Designing a minibinder against tRNA pseudouridine synthase A

A surface that mixes positive charges with aromatic rings poses an awkward chemical problem. Charged groups need water or a polar partner, while rings favor burial, and a binder has to accommodate both within a small area. The site considered here, on tRNA pseudouridine synthase A from Pseudomonadota, is such a surface, made mostly of loops.

Target sequence: MHSQDLSNTDSPRGPRPYARNGEITADTPWPEGMHRVALGVEYNGTAFRGFQVQSHDSLTVQGYLHEALSQVAAEPITLVCAGRTDSGVHATGQVVHFDTLASRPPKAWFMGANTKLPDGIAIRWAQAVMPQFHARFSAQSRTYRYLIHNVPTRPALMAKQVTWDKRKLNIDAMRQAASVLVGEHDFSAFRASQCQAKHPVRRIDYLHIGVRGDFIIVEIRANAFLHHMVRNIVGVLLAIAAGEADVGWAEQVLSSRDRTQGGVTAHPYGLYLVDVVYDECFGLPKCRPGPTLLSEPLGAFDHSASMDACIGGQTVR

The starting design, a three-helix minibinder of 66 residues: SVEELIEELLSKFEKVISKGEVTEEEFDEIEDLIEQIVIKSDDKELFEILVDMWYIVLKIKEKQQE

A model of the two together, with the target as the first chain:
Amino acid sequence: MHSQDLSNTDSPRGPRPYARNGEITADTPWPEGMHRVALGVEYNGTAFRGFQVQSHDSLTVQGYLHEALSQVAAEPITLVCAGRTDSGVHATGQVVHFDTLASRPPKAWFMGANTKLPDGIAIRWAQAVMPQFHARFSAQSRTYRYLIHNVPTRPALMAKQVTWDKRKLNIDAMRQAASVLVGEHDFSAFRASQCQAKHPVRRIDYLHIGVRGDFIIVEIRANAFLHHMVRNIVGVLLAIAAGEADVGWAEQVLSSRDRTQGGVTAHPYGLYLVDVVYDECFGLPKCRPGPTLLSEPLGAFDHSASMDACIGGQTVR
Amino acid sequence: SVEELIEELLSKFEKVISKGEVTEEEFDEIEDLIEQIVIKSDDKELFEILVDMWYIVLKIKEKQQE
């Protein structure tokens, strides 16, 4: 008589995230004692050589996170991130995950690791997540903000956390030009010149341009981004806003599918990864987009910015 | 198309498996291809296969760092 129950000998379970919008199944294999933890991470990218560790350079956000988390876990920790950011690029809403055998309350992960991290990196939240969660492949979209400090003189404060522009910028022209970029397009004209991706089609879900005091905030959400894509878009939009090209130039650049027809790549200083969207089944914390001083949704400001245009004042000076 | 992305992914995956090593650039390319496929497809079985392929390549990469 054969044994009818072989389930007493469980195979090791590995992480197997389902499609971002699909049902999560409980039968995904999971190693005994293994836990998956997601972290929300904030960083000032100025002091780091990007997020991702390279084979010969660990002065990266990931390198510091690996070291700090490994100390809290008392074992080696390896991270997976939702979106890699280049040297000098910031984040207020980066999401990572790791797997560990260590049993720690969520507070130990963020409070414990934060005491070991440099000032420019902080964990905002920690949460145990189901093994089907994958920080990159479960992500449905990413949102960036680009901060432009539009004043006549170089600001001394936040010099590497905003992009200064001294030119008089026409926001209405900027918004009009940006509207053609929304939707699904071939963004070859907006990628880094060394970007080797053969599949440059992306979908921008929205692009909003808000004004708050002396700051111009460009918020872009897309399913994914090509290398330098946001910075190249901002470069074109700033040239248009400054009157150095007409409003139609953005569409001409897009249609050309040729990076050499684009503009100057904007500095990394103003660029922030502020949000990563996941299916609600994962139960991740919902946070206001950053940075903290500019955390309001820009969709709410588009009408206010139009109505806040000073009668005669904005255009008279 | 999804089919073209899968064919390209399989070609790169087979090269990595055949030589038993992966460069940072090759790993990045494989991750990018998987991301583009999961954006365009809701197929749950495909998603599981893609993540399994990613995990295999990750294991190769981690072993090289020993």

All structures and binding effects described here were computed, and none was measured.

In the starting model, the binder's second helix presented acidic side chains to the target's arginines, with Asp28 and Glu31 near Arg84, and Glu31, Asp32 and Glu35 near Arg136. The binder's Ile34, Phe47 and Trp54 gathered around the target's Phe137. A script made each candidate by editing the parent sequence, meaning the best binder design up to that point.

The first candidate changed valine 38 to glutamate and phenylalanine 47 to asparagine, and it underperformed badly in silico. Phe47 had rested against the target's Phe137, with Val38 just grazing that ring, and the edited binder could not be placed reliably. Polar groups probably made poor neighbors for the ring, though neither edit was tested alone.

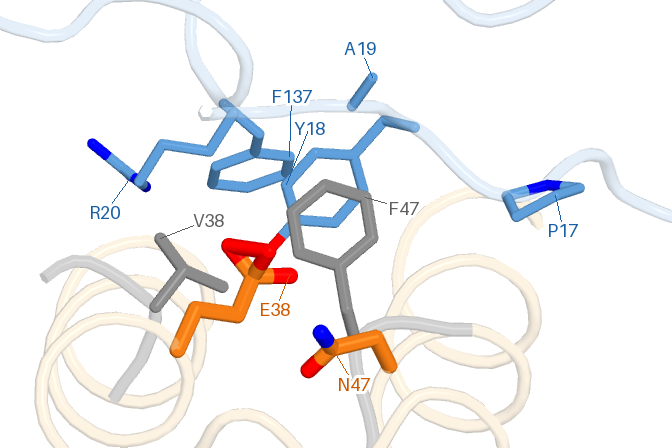
Phenylalanine 47 to asparagine and valine 38 to glutamate near the target's Tyr18 and Phe137, with old side chains in gray, new ones in orange and target residues in blue. Dashes in these pictures mark polar contacts in a single prediction; the discussion ignores those that don't recur across predictions.

Changing isoleucine 17 to valine and glutamate 35 to leucine was predicted to boost binding, and this candidate became the parent sequence. Position 17, in the first helix, made no lasting target contact in either form. Leu35 gave up the glutamate's salt bridges to the target's Arg136 and Arg142 but stayed against Phe137, where a nonpolar side chain may have fitted better. As the binder shifted, its Asp32 switched from the target's Arg136 to Arg202, and its Val38 and Val51 settled against Phe137 and His134, respectively.

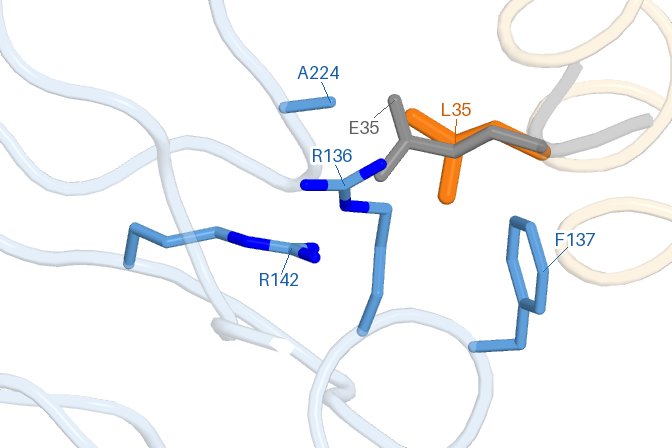
Glutamate 35 to leucine, with the target's Arg136, Phe137, Arg142 and Ala224.

For aspartate 32 to asparagine with valine 38 to isoleucine, the predicted effect was strongly negative. Asn32 replaced the salt bridge to the target's Arg202 with hydrogen bonds to that residue and the His199 backbone. Ile38 still touched the target's Phe137, but the binder moved and its Val51 left His134. A neutral amide may have been a poor substitute for a charge beside arginine.

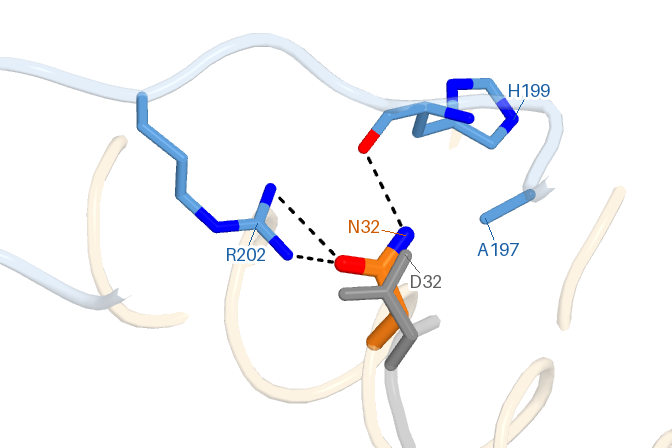
Aspartate 32 to asparagine, with the target's His199 and Arg202.

The next candidate changed glutamate 24 to threonine, phenylalanine 47 to tyrosine and glutamate 48 to proline, a set predicted to be highly damaging. Position 24 stayed off the interface, Tyr47 remained on the target's Phe137, and Pro48 met its Arg16, whereas the glutamate had only brushed Ser11 and Arg13. These contacts did not explain the loss, although proline, lacking a backbone amide hydrogen, could have disturbed the third helix.

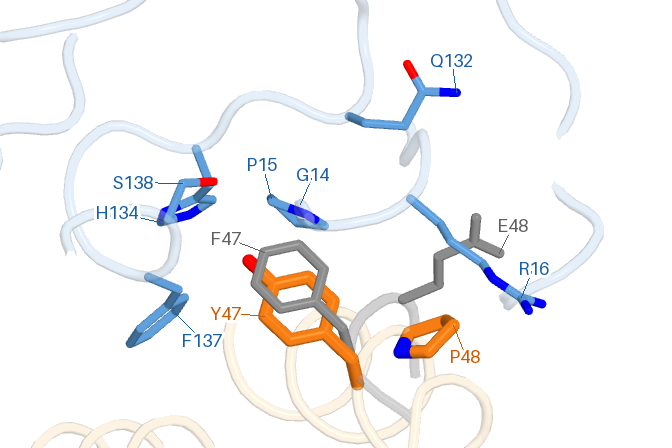
Phenylalanine 47 to tyrosine and glutamate 48 to proline, with the target's Arg16, His134 and Phe137.

Isoleucine 34 to glutamate, together with leucine 35 to isoleucine, was predicted to diminish binding sharply. Both original residues had lain against the target's Phe137. Glu34 still did, plausibly at the cost of burying a charge, while Ile35 only skimmed the target's Arg136 and Ala224. The repositioned binder gained contacts through Phe27 and Gln36, but its Trp54 lost the target's Val80.

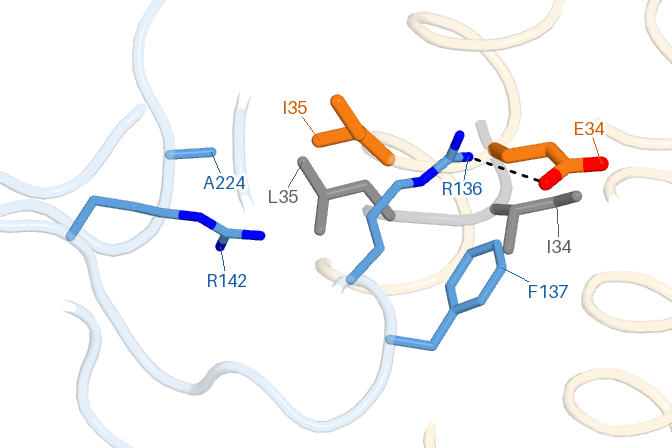
Isoleucine 34 to glutamate and leucine 35 to isoleucine, with the target's Arg136, Phe137 and Ala224.

With aspartate 28 to alanine and tyrosine 55 to histidine, the candidate greatly underperformed the parent sequence in silico. Asp28 had formed a salt bridge with the target's Arg84, and Tyr55 a hydrogen bond with its His97. No dependable arrangement emerged afterward. Alanine cannot pair with arginine and histidine has less reach than tyrosine, so either edit could have been responsible.

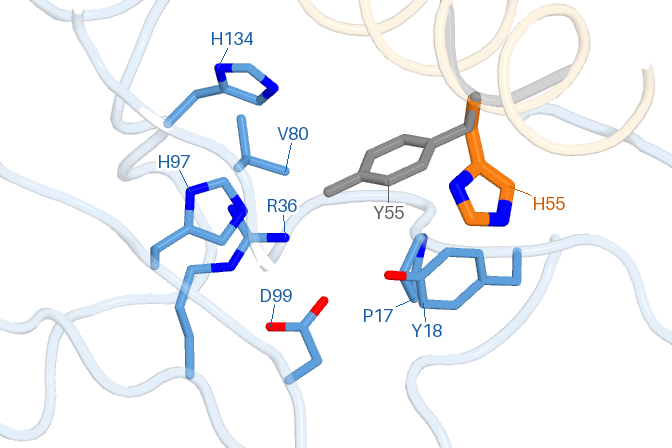
Tyrosine 55 to histidine, overlaid on the parent's pose, with the target's Tyr18, Val80 and His97.

Aspartate 28 to tryptophan and glutamate 31 to lysine were jointly predicted to be severely deleterious. Both acids had paired with the target's Arg84, and Glu31 also with Arg136. The new binder found no convincing position, perhaps because it offered those arginines a bulky ring and a repelling charge.

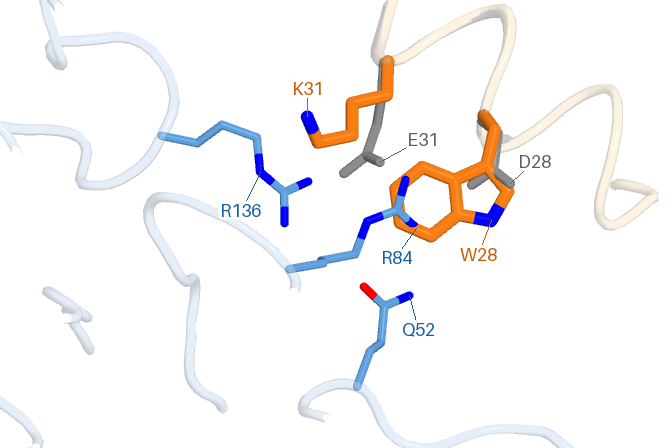
Aspartate 28 to tryptophan and glutamate 31 to lysine, overlaid on the parent's pose, with the target's Arg84 and Arg136.

Another candidate combined isoleucine 39 to arginine, glutamate 48 to arginine and isoleucine 56 to glutamate, with a large negative predicted effect. The binder's Ile39 and Ile56 had touched the target's Asn223 and Ile24, respectively, and its Glu48 had lain at the edge of Arg13. The new placement was too uncertain to interpret, but adding arginines near an already basic surface may have contributed.

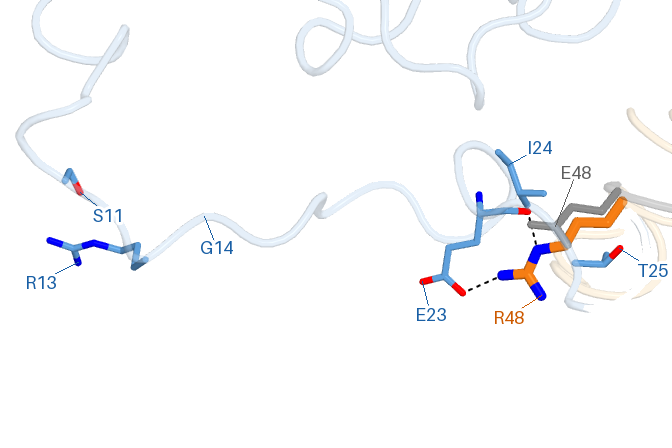
Glutamate 48 to arginine, with the target's Ser11, Arg13 and Glu23.

Changing isoleucine 49 to arginine, tryptophan 54 to phenylalanine and lysine 61 to arginine was predicted to be beneficial, and all three edits were carried forward. Arg49 reached the target's Leu6, where the isoleucine had had no stable partner. Phe54 lay against the target's His134 and Phe137, while tryptophan had touched Val80 and Phe137. Arg61 turned a glancing contact with the target's Gln52 into close packing and hydrogen bonded to the Val53 backbone. The binder also shifted, pressing its Glu31 against Arg136 and Phe137 and its Asp52 against Arg16. The broader footprint may have helped, but no single edit could take the credit.

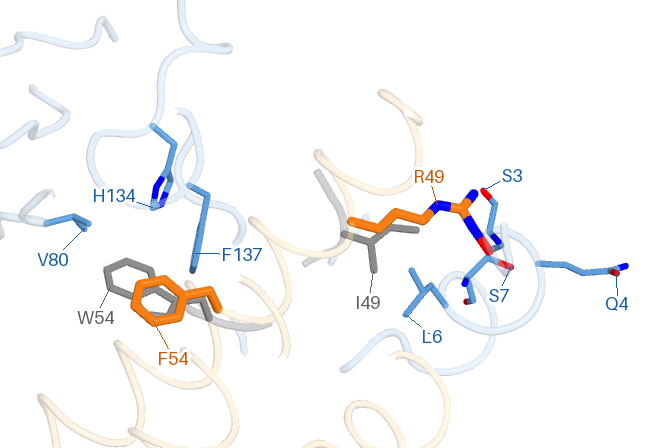
Tryptophan 54 to phenylalanine and isoleucine 49 to arginine, with the target's Leu6, Val80, His134 and Phe137.

Isoleucine 6 to leucine plus tyrosine 55 to isoleucine was predicted to diminish binding greatly. Position 6 lost touch with the target's Met1, and position 55 moved from the target's Arg16 and Pro17 to Tyr18 as the binder shifted. Aromatic rings often stack well on proline, so losing the tyrosine may have been the costly part.

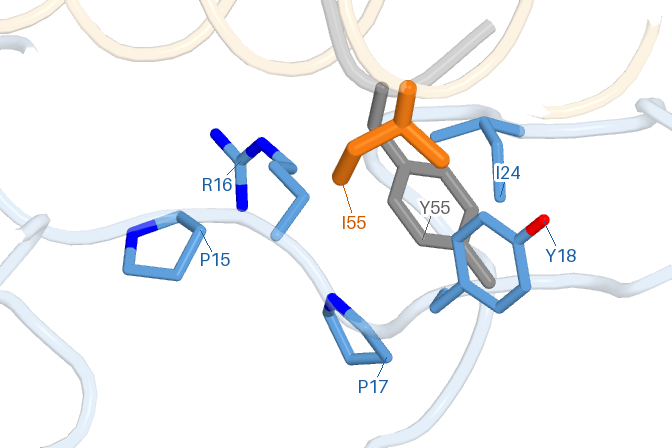
Tyrosine 55 to isoleucine, with the target's Arg16, Pro17 and Tyr18.

The candidate carrying valine 17 to isoleucine and glutamate 62 to aspartate underperformed in silico. The restored Ile17 stayed clear of the target, while the shorter Asp62 hydrogen bonded to the target's Thr78 instead of packing against it. The binder moved, but the contacts offered no clear reason for the decline.

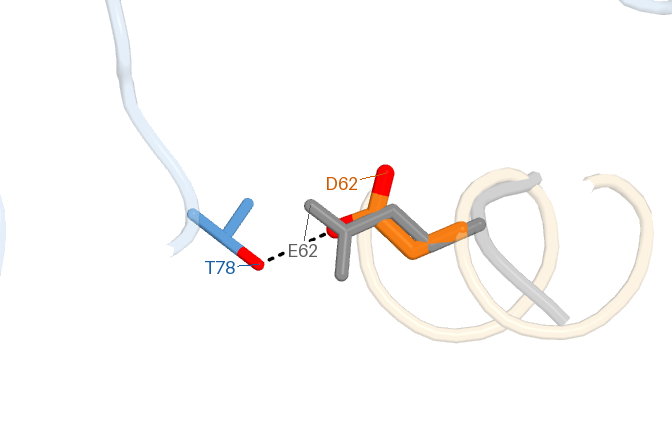
Glutamate 62 to aspartate, with the target's Thr78.

Glutamate 31 to valine with phenylalanine 54 to leucine was predicted to be very damaging. Glu31 had bridged the target's Arg84 and Arg136, and Phe54 had covered its His134 and Phe137. The complex could no longer be modelled with confidence, possibly because the replacements supplied neither the charge nor the flat ring.

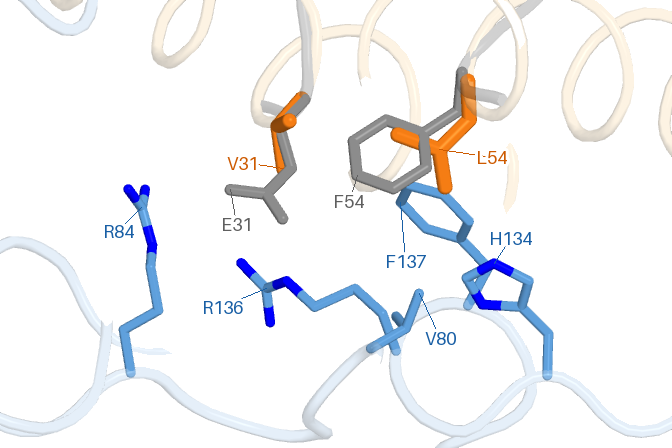
Glutamate 31 to valine and phenylalanine 54 to leucine, overlaid on the parent's pose, with the target's Arg84, His134, Arg136 and Phe137.

Aspartate 32 to asparagine returned, now with glutamine 65 to asparagine, and the predicted effect was strongly negative. The salt bridge to the target's Arg202 again became a hydrogen bond, and the shorter Asn65 scarcely reached the target's Ser55. Both Asn32 candidates fared poorly, suggesting that the charge mattered, although each carried a second edit.

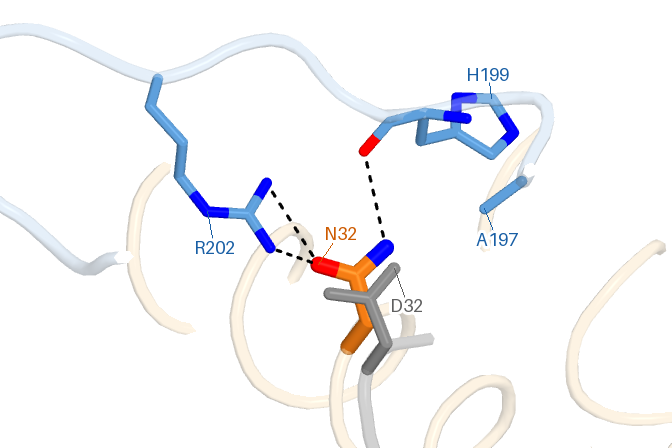
Aspartate 32 to asparagine, with the target's Ala197, His199 and Arg202.

Changing arginine 49 to glutamine and phenylalanine 54 to valine was predicted to be highly deleterious. Arg49 had touched the target's Leu6, and Phe54 its His134 and Phe137, but the edited binder had no well-defined position. Like the leucine candidate, this hinted that position 54 needed an aromatic ring.

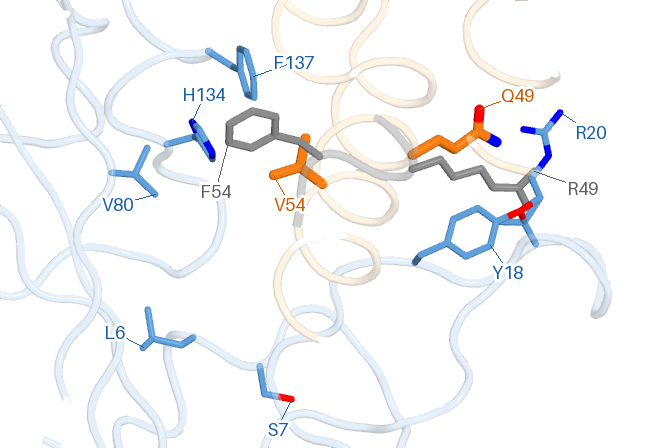
Arginine 49 to glutamine and phenylalanine 54 to valine, with the target's Leu6, His134 and Phe137.

The candidate with valine 51 to threonine and isoleucine 56 to valine outperformed the parent sequence in silico and replaced it. Thr51 stayed against the target's His134 and added a hydrogen bond to Arg13, while Val56 met the target's Pro17 from a position that had lacked a regular partner. Threonine resembles valine but carries a hydroxyl, which may have suited this partly polar spot. In the accompanying shift, the binder's Gln36 gained packing with His199 and its Phe47 with His134, while its Leu35 left Phe137 and its Glu31 lost packing with Arg136.

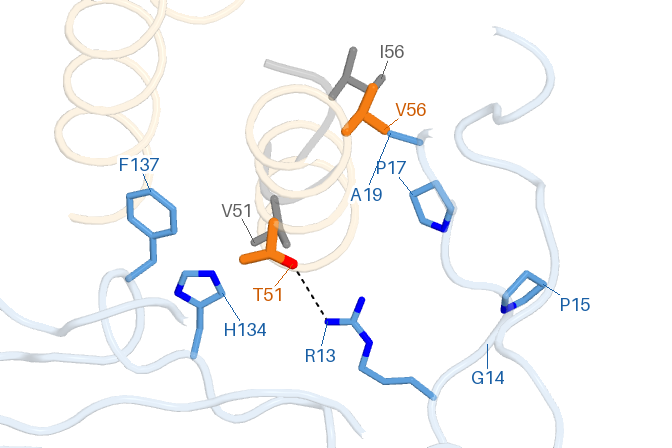
Valine 51 to threonine and isoleucine 56 to valine, with the target's Arg13, Pro17 and His134.

Leucine 5 to phenylalanine with aspartate 52 to glycine was predicted to be roughly neutral, so the parent sequence was kept. Phe5 rested on the target's His199 as leucine had. Gly52 lost the aspartate's salt bridge to the target's Arg13 and its contact with Pro17, while the binder's Tyr55 picked up Arg16. Either the lost contacts contributed little or other changes offset them.

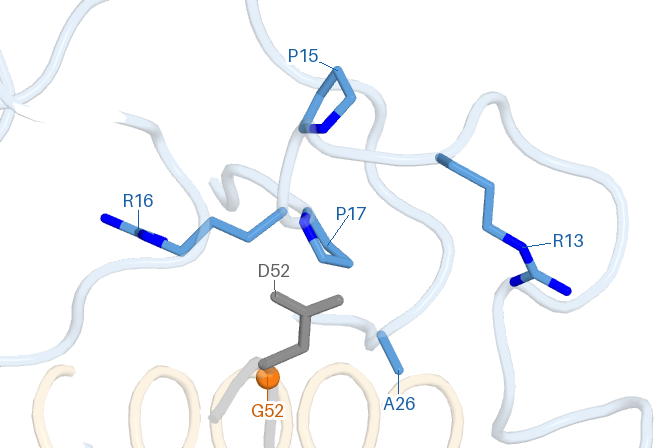
Aspartate 52 to glycine, with the target's Arg13, Arg16 and Pro17.

The best design overall carried Val17, Leu35, Arg49, Thr51, Phe54, Val56 and Arg61. It far outperformed the starting design in silico, and its interface was modelled with confidence.

Final sequence: SVEELIEELLSKFEKVVSKGEVTEEEFDEIEDLILQIVIKSDDKELFERLTDMFYVVLKIREKQQE

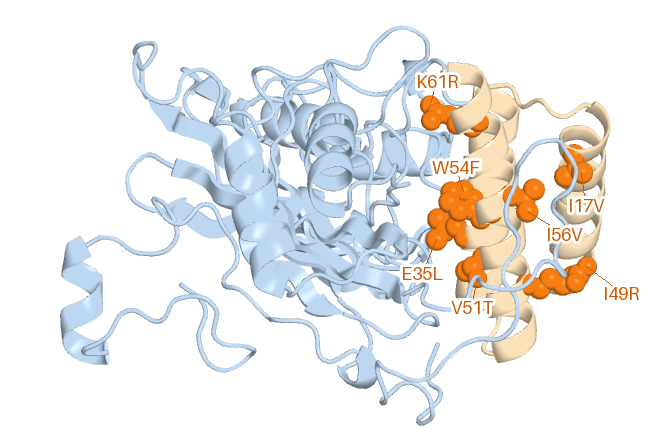
The whole final complex, with the target in pale blue, the binder in pale orange and side chains that differ from the start as orange spheres.

Because edits always came in groups, lessons about single positions remained inferences. The predictions favored acids along the binder's second helix: Asp28 and Glu31 for the target's Arg84, Glu31 also for Arg136, and Asp32 for Arg202. Around the target's Phe137 and His134, they favored a nonpolar cluster of binder residues Ile34, Val38, Phe47 and an aromatic at 54, with leucine nearby at 35. Along the third helix, they favored a small hydroxyl at 51 for the target's Arg13, Tyr55 and Val56 for its Pro17, and the long reach of Arg61 for its Gln52 and Val53.

The predictions argued against neutralizing or reversing the acids at binder positions 28, 31 and 32, putting charged or amide side chains into the nonpolar cluster, trading the rings at 54 and 55 for aliphatic groups, and placing proline in the third helix. Not every salt bridge appeared necessary, since those at 35 and 52 were given up without a net predicted cost. Overall, the models favored a binder that enclosed the target's Phe137 in nonpolar side chains and met the neighboring arginines with well-placed acids.